Minibinder edits against a gammaproteobacterial RNA polymerase sigma factor

The binder covered a mostly helical surface of the sigma factor, where nonpolar side chains were bordered by charged and polar ones. All structures and binding outcomes here were computed, and none came from an assay.

Target sequence: MPSLNSSQREALLAELSGLKRFCFSLTGSQADADDLLQATVEKVLEKGMPEDAHPAKWAYRVCKNAWIDELRSRDVRQRYPEQAEEPESSPSAEQVASQERQVSEVGEALEQLPTDQRLALTLVAVDGKSYAEAAEILEVPVGTIMSRIARARKQLASSMDLADND

Starting binder, 87 residues: SMLKRFIKMLEEEPDKITKEQLIMILIFLGLVPPIAPPPIDDEKIKKEIRDLMDKALDAESDDREVLKEIIEEAIKVAKELLKKINQ

A model of the two together, with the target as the first chain:
């Protein structure tokens, strides 16, 4: 039973677009997203899945666990605000950095969320999963998903200026 | 607001927006709060955003023609969201 059957493989393939969105939303870059997606698919193909597992939800569970493991292996290089990222600056880098600064507020706000809130918000708001699907993937009650998303949205409103009006 | 700033950026400087910046803006659009209990229109908008994210993720970083097409559609979706929030 090391390989996926035809039905499991088709279900996994149908979820690849959502997995790509999930990976980019979690990592913030195409290169890191591609690495996470590749690691996820390799683990699913190598280890297979339980006979009674829903293949797509299993793949997402493998993905979020791989991301959590990646965060732990990067560990805690605690730096006061990440400002010294570009040691060598050039005219092109400065122009790109200005555009990146205008968009970086999104990524920075998501990085400030607790991990459990970021996962719940990303699955539902970005990837289009239902609360029930997110609860199954994250292995928590639906009420926990709802409260995590509510807290995430409240924090994002203050940090990303998602104000309804002002 | 951040939504208005992104609309302005997409309209005024489309050639300077990288693929990764476009995807981050689309993620932001997906995070805009839904109107309470979602009518069919809210689900349609969220699906449009996901479809644009898929196109952007699949596009080559230097394919300016495809990225501009996605940006034009992103402007329409962002303006529709802004209209709904202001209702």
């Amino acid at each position: 039973m090391p390989s996926l059957n035809s039905s499991q493989r088709e279900a996994l393939l149908a979820e690849l677009s959502g997995l790509k969105r999930f990976c980019f939303s979690l990592t913030g870059s195409q290169a890191d997203a591609d690495d996470l997606l590749q690691a996820t698919v390799e683990k699913v193909l190598e280890k297979g899945m339980p006979e009674d597992a829903h293949p797509a939800k299993w793949a997402y569970r493998v993905c979020k666990n791989a991301w959590i493991d990646e965060l732990r292996s990067r560990d805690v290089r605690q730096r006061y605000p990440e400002q010294a990222e570009e040691p060598e600056s050039s005219p092109s880098a400065e122009q790109v950095a200005s555009q990146e600064r205008q968009v970086s507020e999104v990524g920075e706000a998501l990085e400030q969320l607790p991990t459990d809130q970021r996962l719940a918000l990303t699955l539902v708001a970005v990837d289009g999963k239902s609360y029930a699907e997110a609860a199954e993937i994250l292995e928590v009650p639906v009420g926990t998903i709802m409260s995590r998303i509510a807290r995430a949205r409240k924090q994002l409103a203050s940090s990303m200026d998602l104000a309804d009006n002002d | 607001s951040m939504l208005k700033r992104f609309i302005k950026m997409l309209e005024e400087e489309p050639d300077k927006i990288t693929k990764e910046q476009l995807i981050m803006i689309l993620i932001f659009l997906g995070l805009v709060p839904p109107i309470a209990p979602p009518p069919i229109d809210d689900e349609k908008i969220k699906k449009e955003i996901r479809d644009l994210m898929d196109k952007a993720l699949d596009a080559e970083s230097d394919d300016r023609e495809v990225l501009k097409e996605i940006i034009e559609e992103a402007i329409k979706v962002a303006k529709e969201l802004l209209k709904k929030i202001n209702q």

Each mutant was compared with the parent sequence, meaning the best design up to that point. Edits always refer to the binder, and their contact partners to the target.

1. E20Q and G30E. Binder E20 lay against target F24 and Q30, hydrogen bonding to the Q30 backbone, while G30 grazed A125. The mutant was predicted to bind about as well as the parent sequence, which was retained. Q20 bonded to the target G28 backbone instead, and E30 met V126. The charge at binder position 20 appeared dispensable.

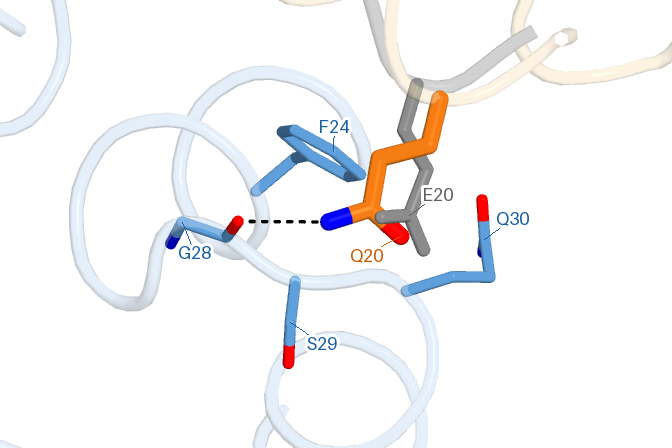
E20Q near target F24, G28, S29 and Q30, with the old side chain gray, the new one orange and target residues blue. The close-ups each come from a single predicted structure, whose polar contacts are dashed; the discussion ignores those that don't recur across predictions.

2. L31Y and D54L. Binder L31 sat against target L110, L121 and V126, and D54 formed a salt bridge with R21. On the computed evidence, the pair was a large loss for binding and was dropped. The mutant could not be placed reliably on the target. Crowding by tyrosine or removal of the salt bridge could have been responsible.

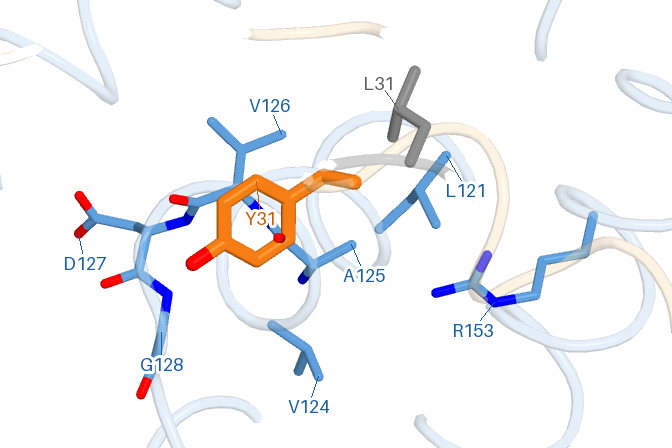
L31Y overlaid on the earlier design's pose, near target L121, V126 and R153.

3. E20A and Q21Y. Binder E20 contacted target F24 and Q30, and Q21 rested on V103. With both edits introduced, predicted binding was essentially unchanged, and the parent sequence stayed. A20 gave up the backbone hydrogen bond, while Y21 kept V103 and bonded to Q102. The changes may have cancelled, or neither mattered much.

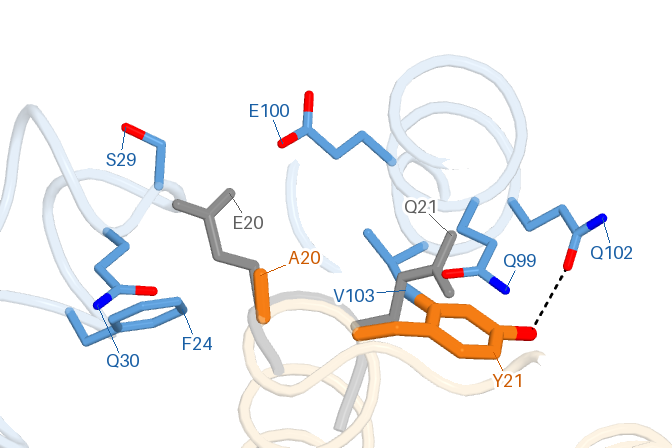
Q21Y and E20A near target F24, Q30, Q102 and V103.

4. I27R and D58E. In helix 2, binder I27 touched target F24, S25 and V126; in helix 3, D58 paired with K20. The mutant's modelled hold was far looser, and it was discarded. R27 bonded to the S25 backbone but approached the like-charged R118, and E58 lost the salt bridge. Repulsion and the missing charge pair were both plausible causes.

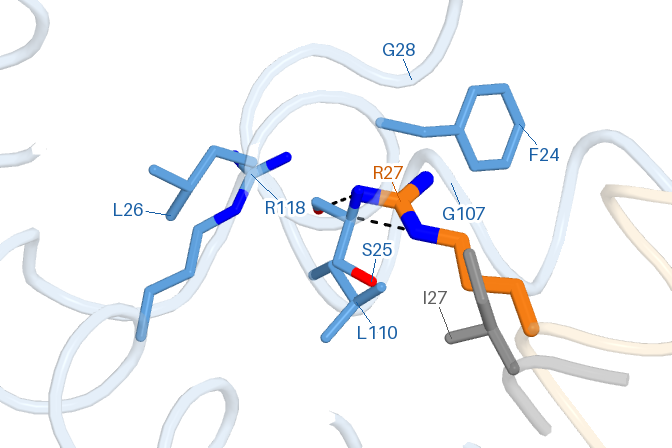
I27R near target F24, S25, L110 and R118.

5. E20F and M53W. Binder E20 bonded to the target Q30 backbone, and M53 leaned on R21 and V126. Predicted binding fell sharply, so neither edit was kept. W53 retained its partners and F20 reached E111 and R118, but the binder shifted, pulling its F6 off target V103 and V106. The added bulk probably disturbed the fit.

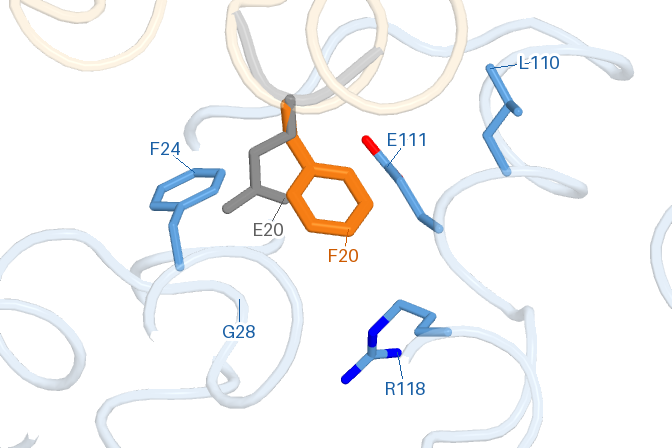
E20F near target F24, G28, E111 and R118, with the old binder overlaid on the new pose.

6. E13D and P37E. Neither loop residue had a steady target contact. The computed call was better, and the mutant became the parent sequence. E37 formed a salt bridge with target R153, while D13 only brushed Q99. Elsewhere, binder K4 paired with target D164, and L31 traded V126 for M160. The new charge pairs likely helped, though neither edit was tested alone.

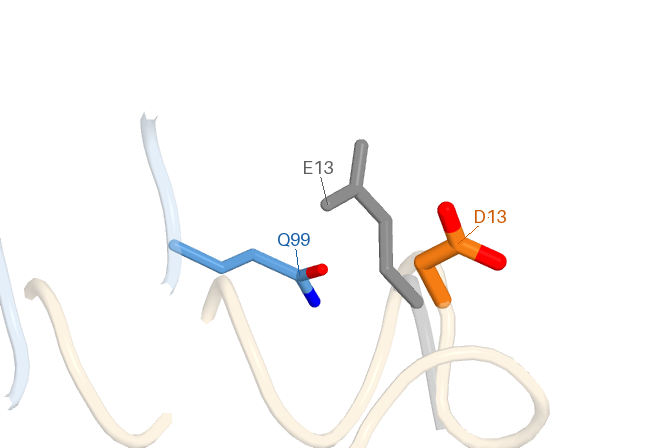
E13D near target Q99.

7. F28V and D54E. Binder F28 nestled against target V106, M160 and L162, and D54 paired with R21. The mutant was predicted to be a much weaker binder and was set aside. V28 reached only V106, and E54 left R21 for S17. Valine seemed too small for the nonpolar patch, and glutamate, despite its charge, too long for the salt bridge.

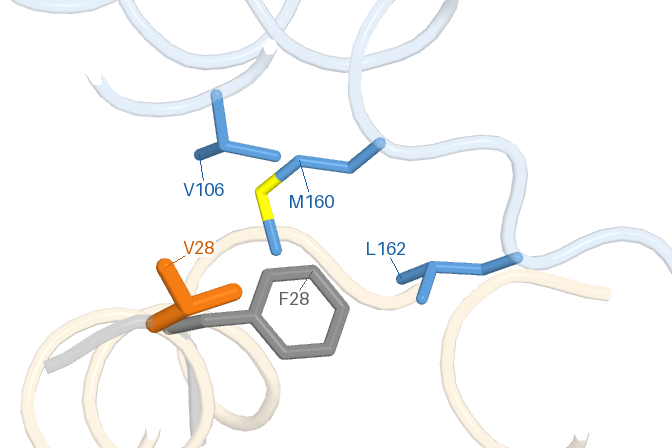
F28V near target V106, M160 and L162.

8. D54A and L82I. Binder D54 held target R21, whereas L82 in helix 4 had no lasting contact. The modelling counted this as a loss for binding, and the parent sequence stood. A54 scarcely reached S17 and R21, and I82 stayed off the target. The lost polar link to R21 was the likelier cause.

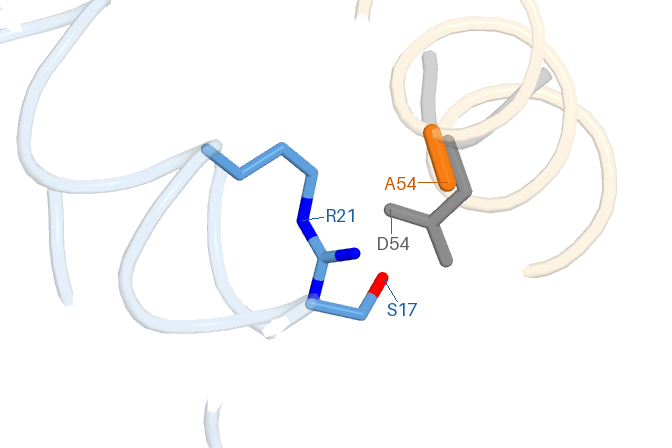
D54A near target S17 and R21.

9. I17Y and I23Q. Binder I17 skimmed target Q99, and I23 rested on F24. These edits greatly weakened predicted binding and were not kept. Y17 had no steady partner, Q23 stayed on F24 and bonded to Q30, and binder M9 lost target Q99 and V103. A polar amide may have suited the F24 ring poorly, or the tyrosine may have unsettled the binder.

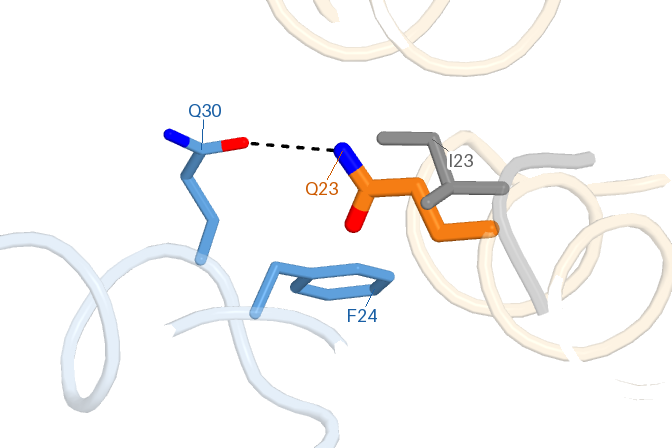
I23Q near target F24 and Q30.

10. K4R and L82M. Binder K4 formed salt bridges with target D164 and D166, and L82 lay off the interface. The computed hold was neither firmer nor looser, leaving the parent sequence in place. R4 kept only the D164 bridge, and M82 grazed that residue. Either positive side chain apparently served beside this acidic tail.

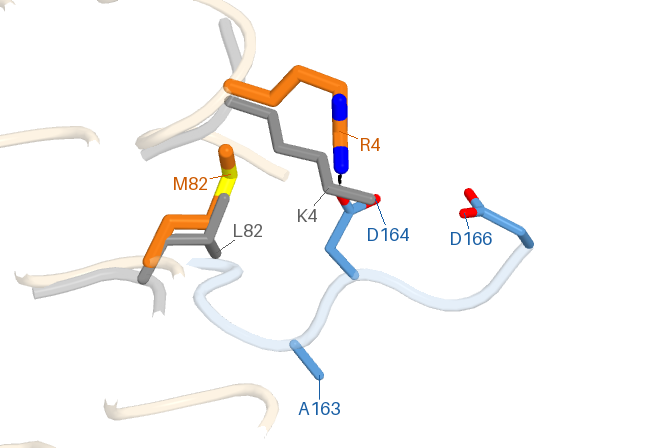
K4R and L82M near target A163, D164 and D166.

11. S1R and F28W. Binder S1 touched target D161 and D164, and F28 covered V106, M160 and L162. Predicted binding dropped steeply, and the mutant was abandoned. R1 reached N165 and D166, and W28 kept the same partners, but binder M2 lost its backbone bond to target D161 and L31 left M160. Either larger residue could have displaced these neighbours.

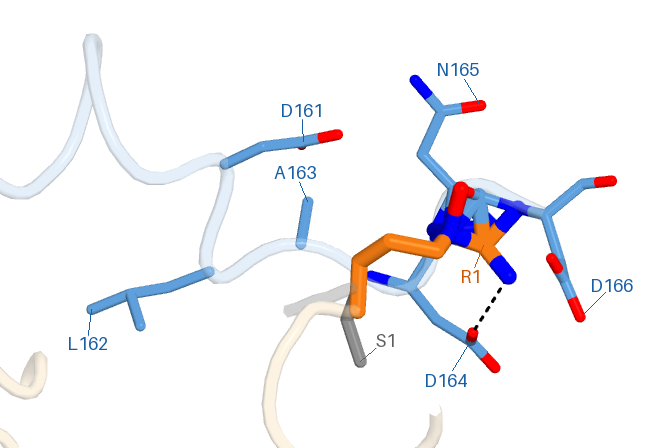
S1R near target D161, D164, N165 and D166.

12. M9N and M53H. Binder M9 in helix 1 lay across target Q99, Q102 and V103, and M53 spanned R21 and V126. The prediction was worse, so the parent sequence remained. N9 hydrogen bonded to Q99 and Q102 but lost V103, and H53 lost V126. The polar bonds apparently did not repay the lost packing on the valines.

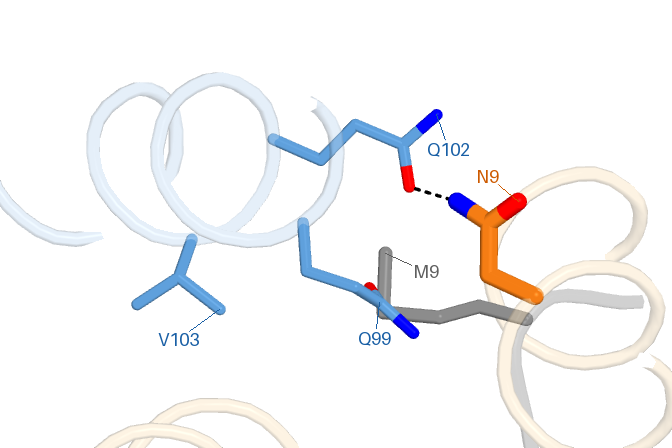
M9N near target Q99, Q102 and V103.

13. P34Y and I45L. Binder P34 touched target A125 and bonded through its backbone to R153, while I45 had no steady contact. The mutant was predicted to be a stronger binder and became the parent sequence. Y34 kept those contacts and added V124, and binder I35 gained target M160. Since L45 stayed off the target, wider nonpolar coverage by the tyrosine was the likelier explanation, though it was not isolated.

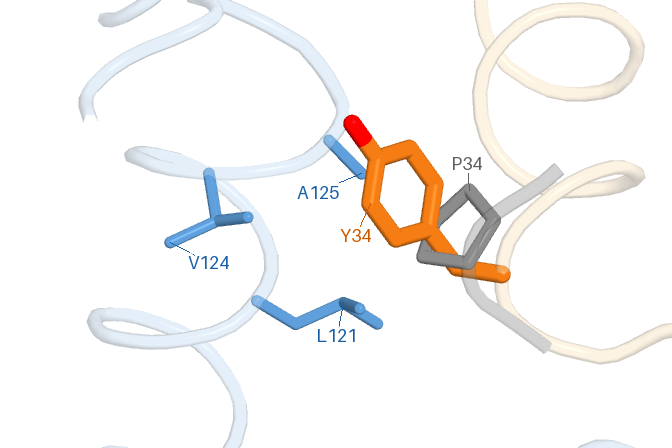
P34Y near target L121, V124 and A125.

14. S1I and I27F. Binder S1 now rested on target L162, and I27 on F24 and S25. In the model this was a large loss for binding, and both edits were dropped. I1 made a backbone bond to D161 and F27 added R21 and V126, but binder L31 and I35 left target M160, and M53 left V126. The ring may have wedged its neighbours away, although position 1 could also have contributed.

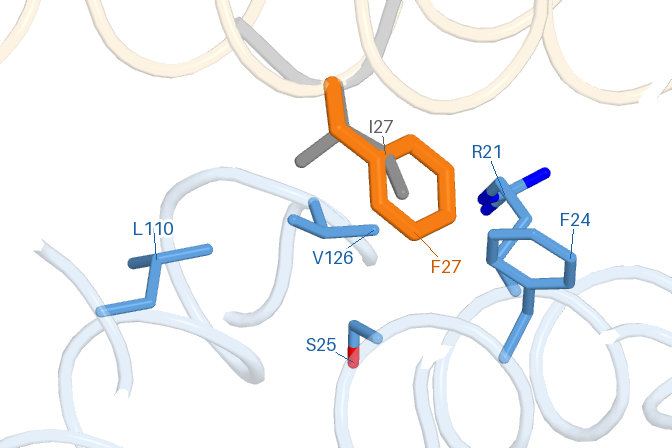
I27F near target R21, F24, S25 and V126.

15. G30A and D54N. Binder G30 barely met target A125, and D54 paired with R21. These edits left predicted binding about the same and were not adopted. A30 brushed A125 and V126, and N54 hydrogen bonded to R21. Alongside the leucine, glutamate and alanine mutants, this suggested that a short polar group mattered more at position 54 than charge did.

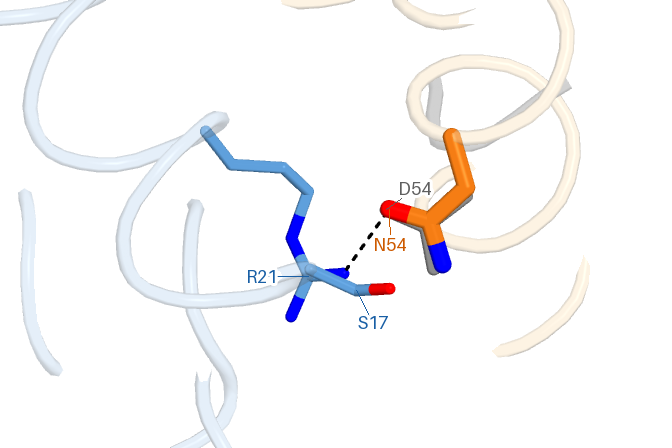
D54N near target S17 and R21.

16. K19S and G30W. Binder K19 lightly touched target Q30, and G30 did the same with A125. The modelled hold was much looser, and the parent sequence was kept. S19 had no steady contact. W30 settled on A125, but binder Y34 lost target V124, and R50 lost V126 and D127. Tryptophan was probably too bulky where alanine and glutamate had fitted, though K19S was not tested separately.

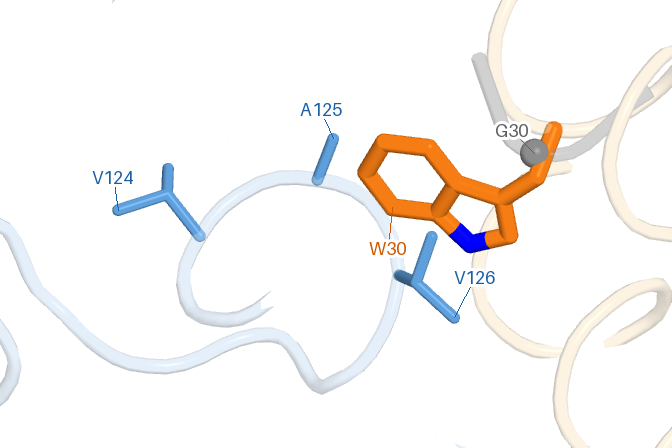
G30W near target V124, A125 and V126.

The best design was mutant 13, which carried E13D, P34Y, P37E and I45L. It was predicted to bind better than the start, with a confidently modelled interface.

Final sequence: SMLKRFIKMLEEDPDKITKEQLIMILIFLGLVPYIAEPPIDDEKLKKEIRDLMDKALDAESDDREVLKEIIEEAIKVAKELLKKINQ

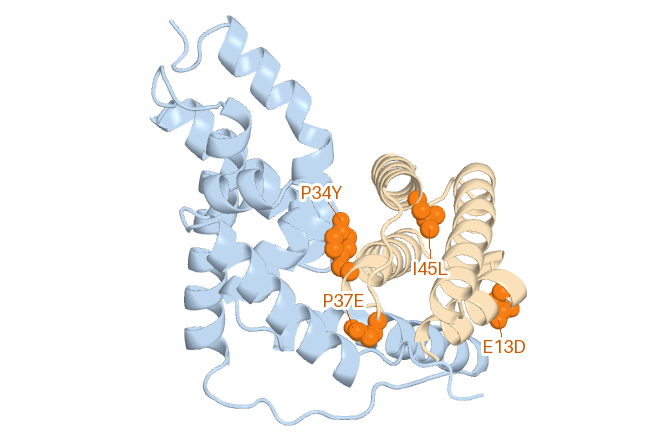
The whole final complex, with the target pale blue, the binder pale orange and side chains that differ from the start as orange spheres.

The predictions favored a closely fitted nonpolar core, although paired edits left each position's role an inference. Binder F6, M9, I23, M24 and I27 covered target F24, V103 and V106, while F28, L31 and I35 gathered around target M160. Methionine suited binder position 53 beside target V126, and tyrosine suited position 34 beside V124 and A125.

At the rim, the models favored an acid at binder position 37 for target R153, aspartate or asparagine at 54 for R21, aspartate at 58 for K20, and lysine or arginine at 4 for D164. Binder positions 20 and 21 tolerated some change. The predictions argued against larger side chains at binder positions 27, 28, 31 and 53, valine at 28, tryptophan at 30, and polar replacements at 9, 23, 27 and 53, even when these added contacts.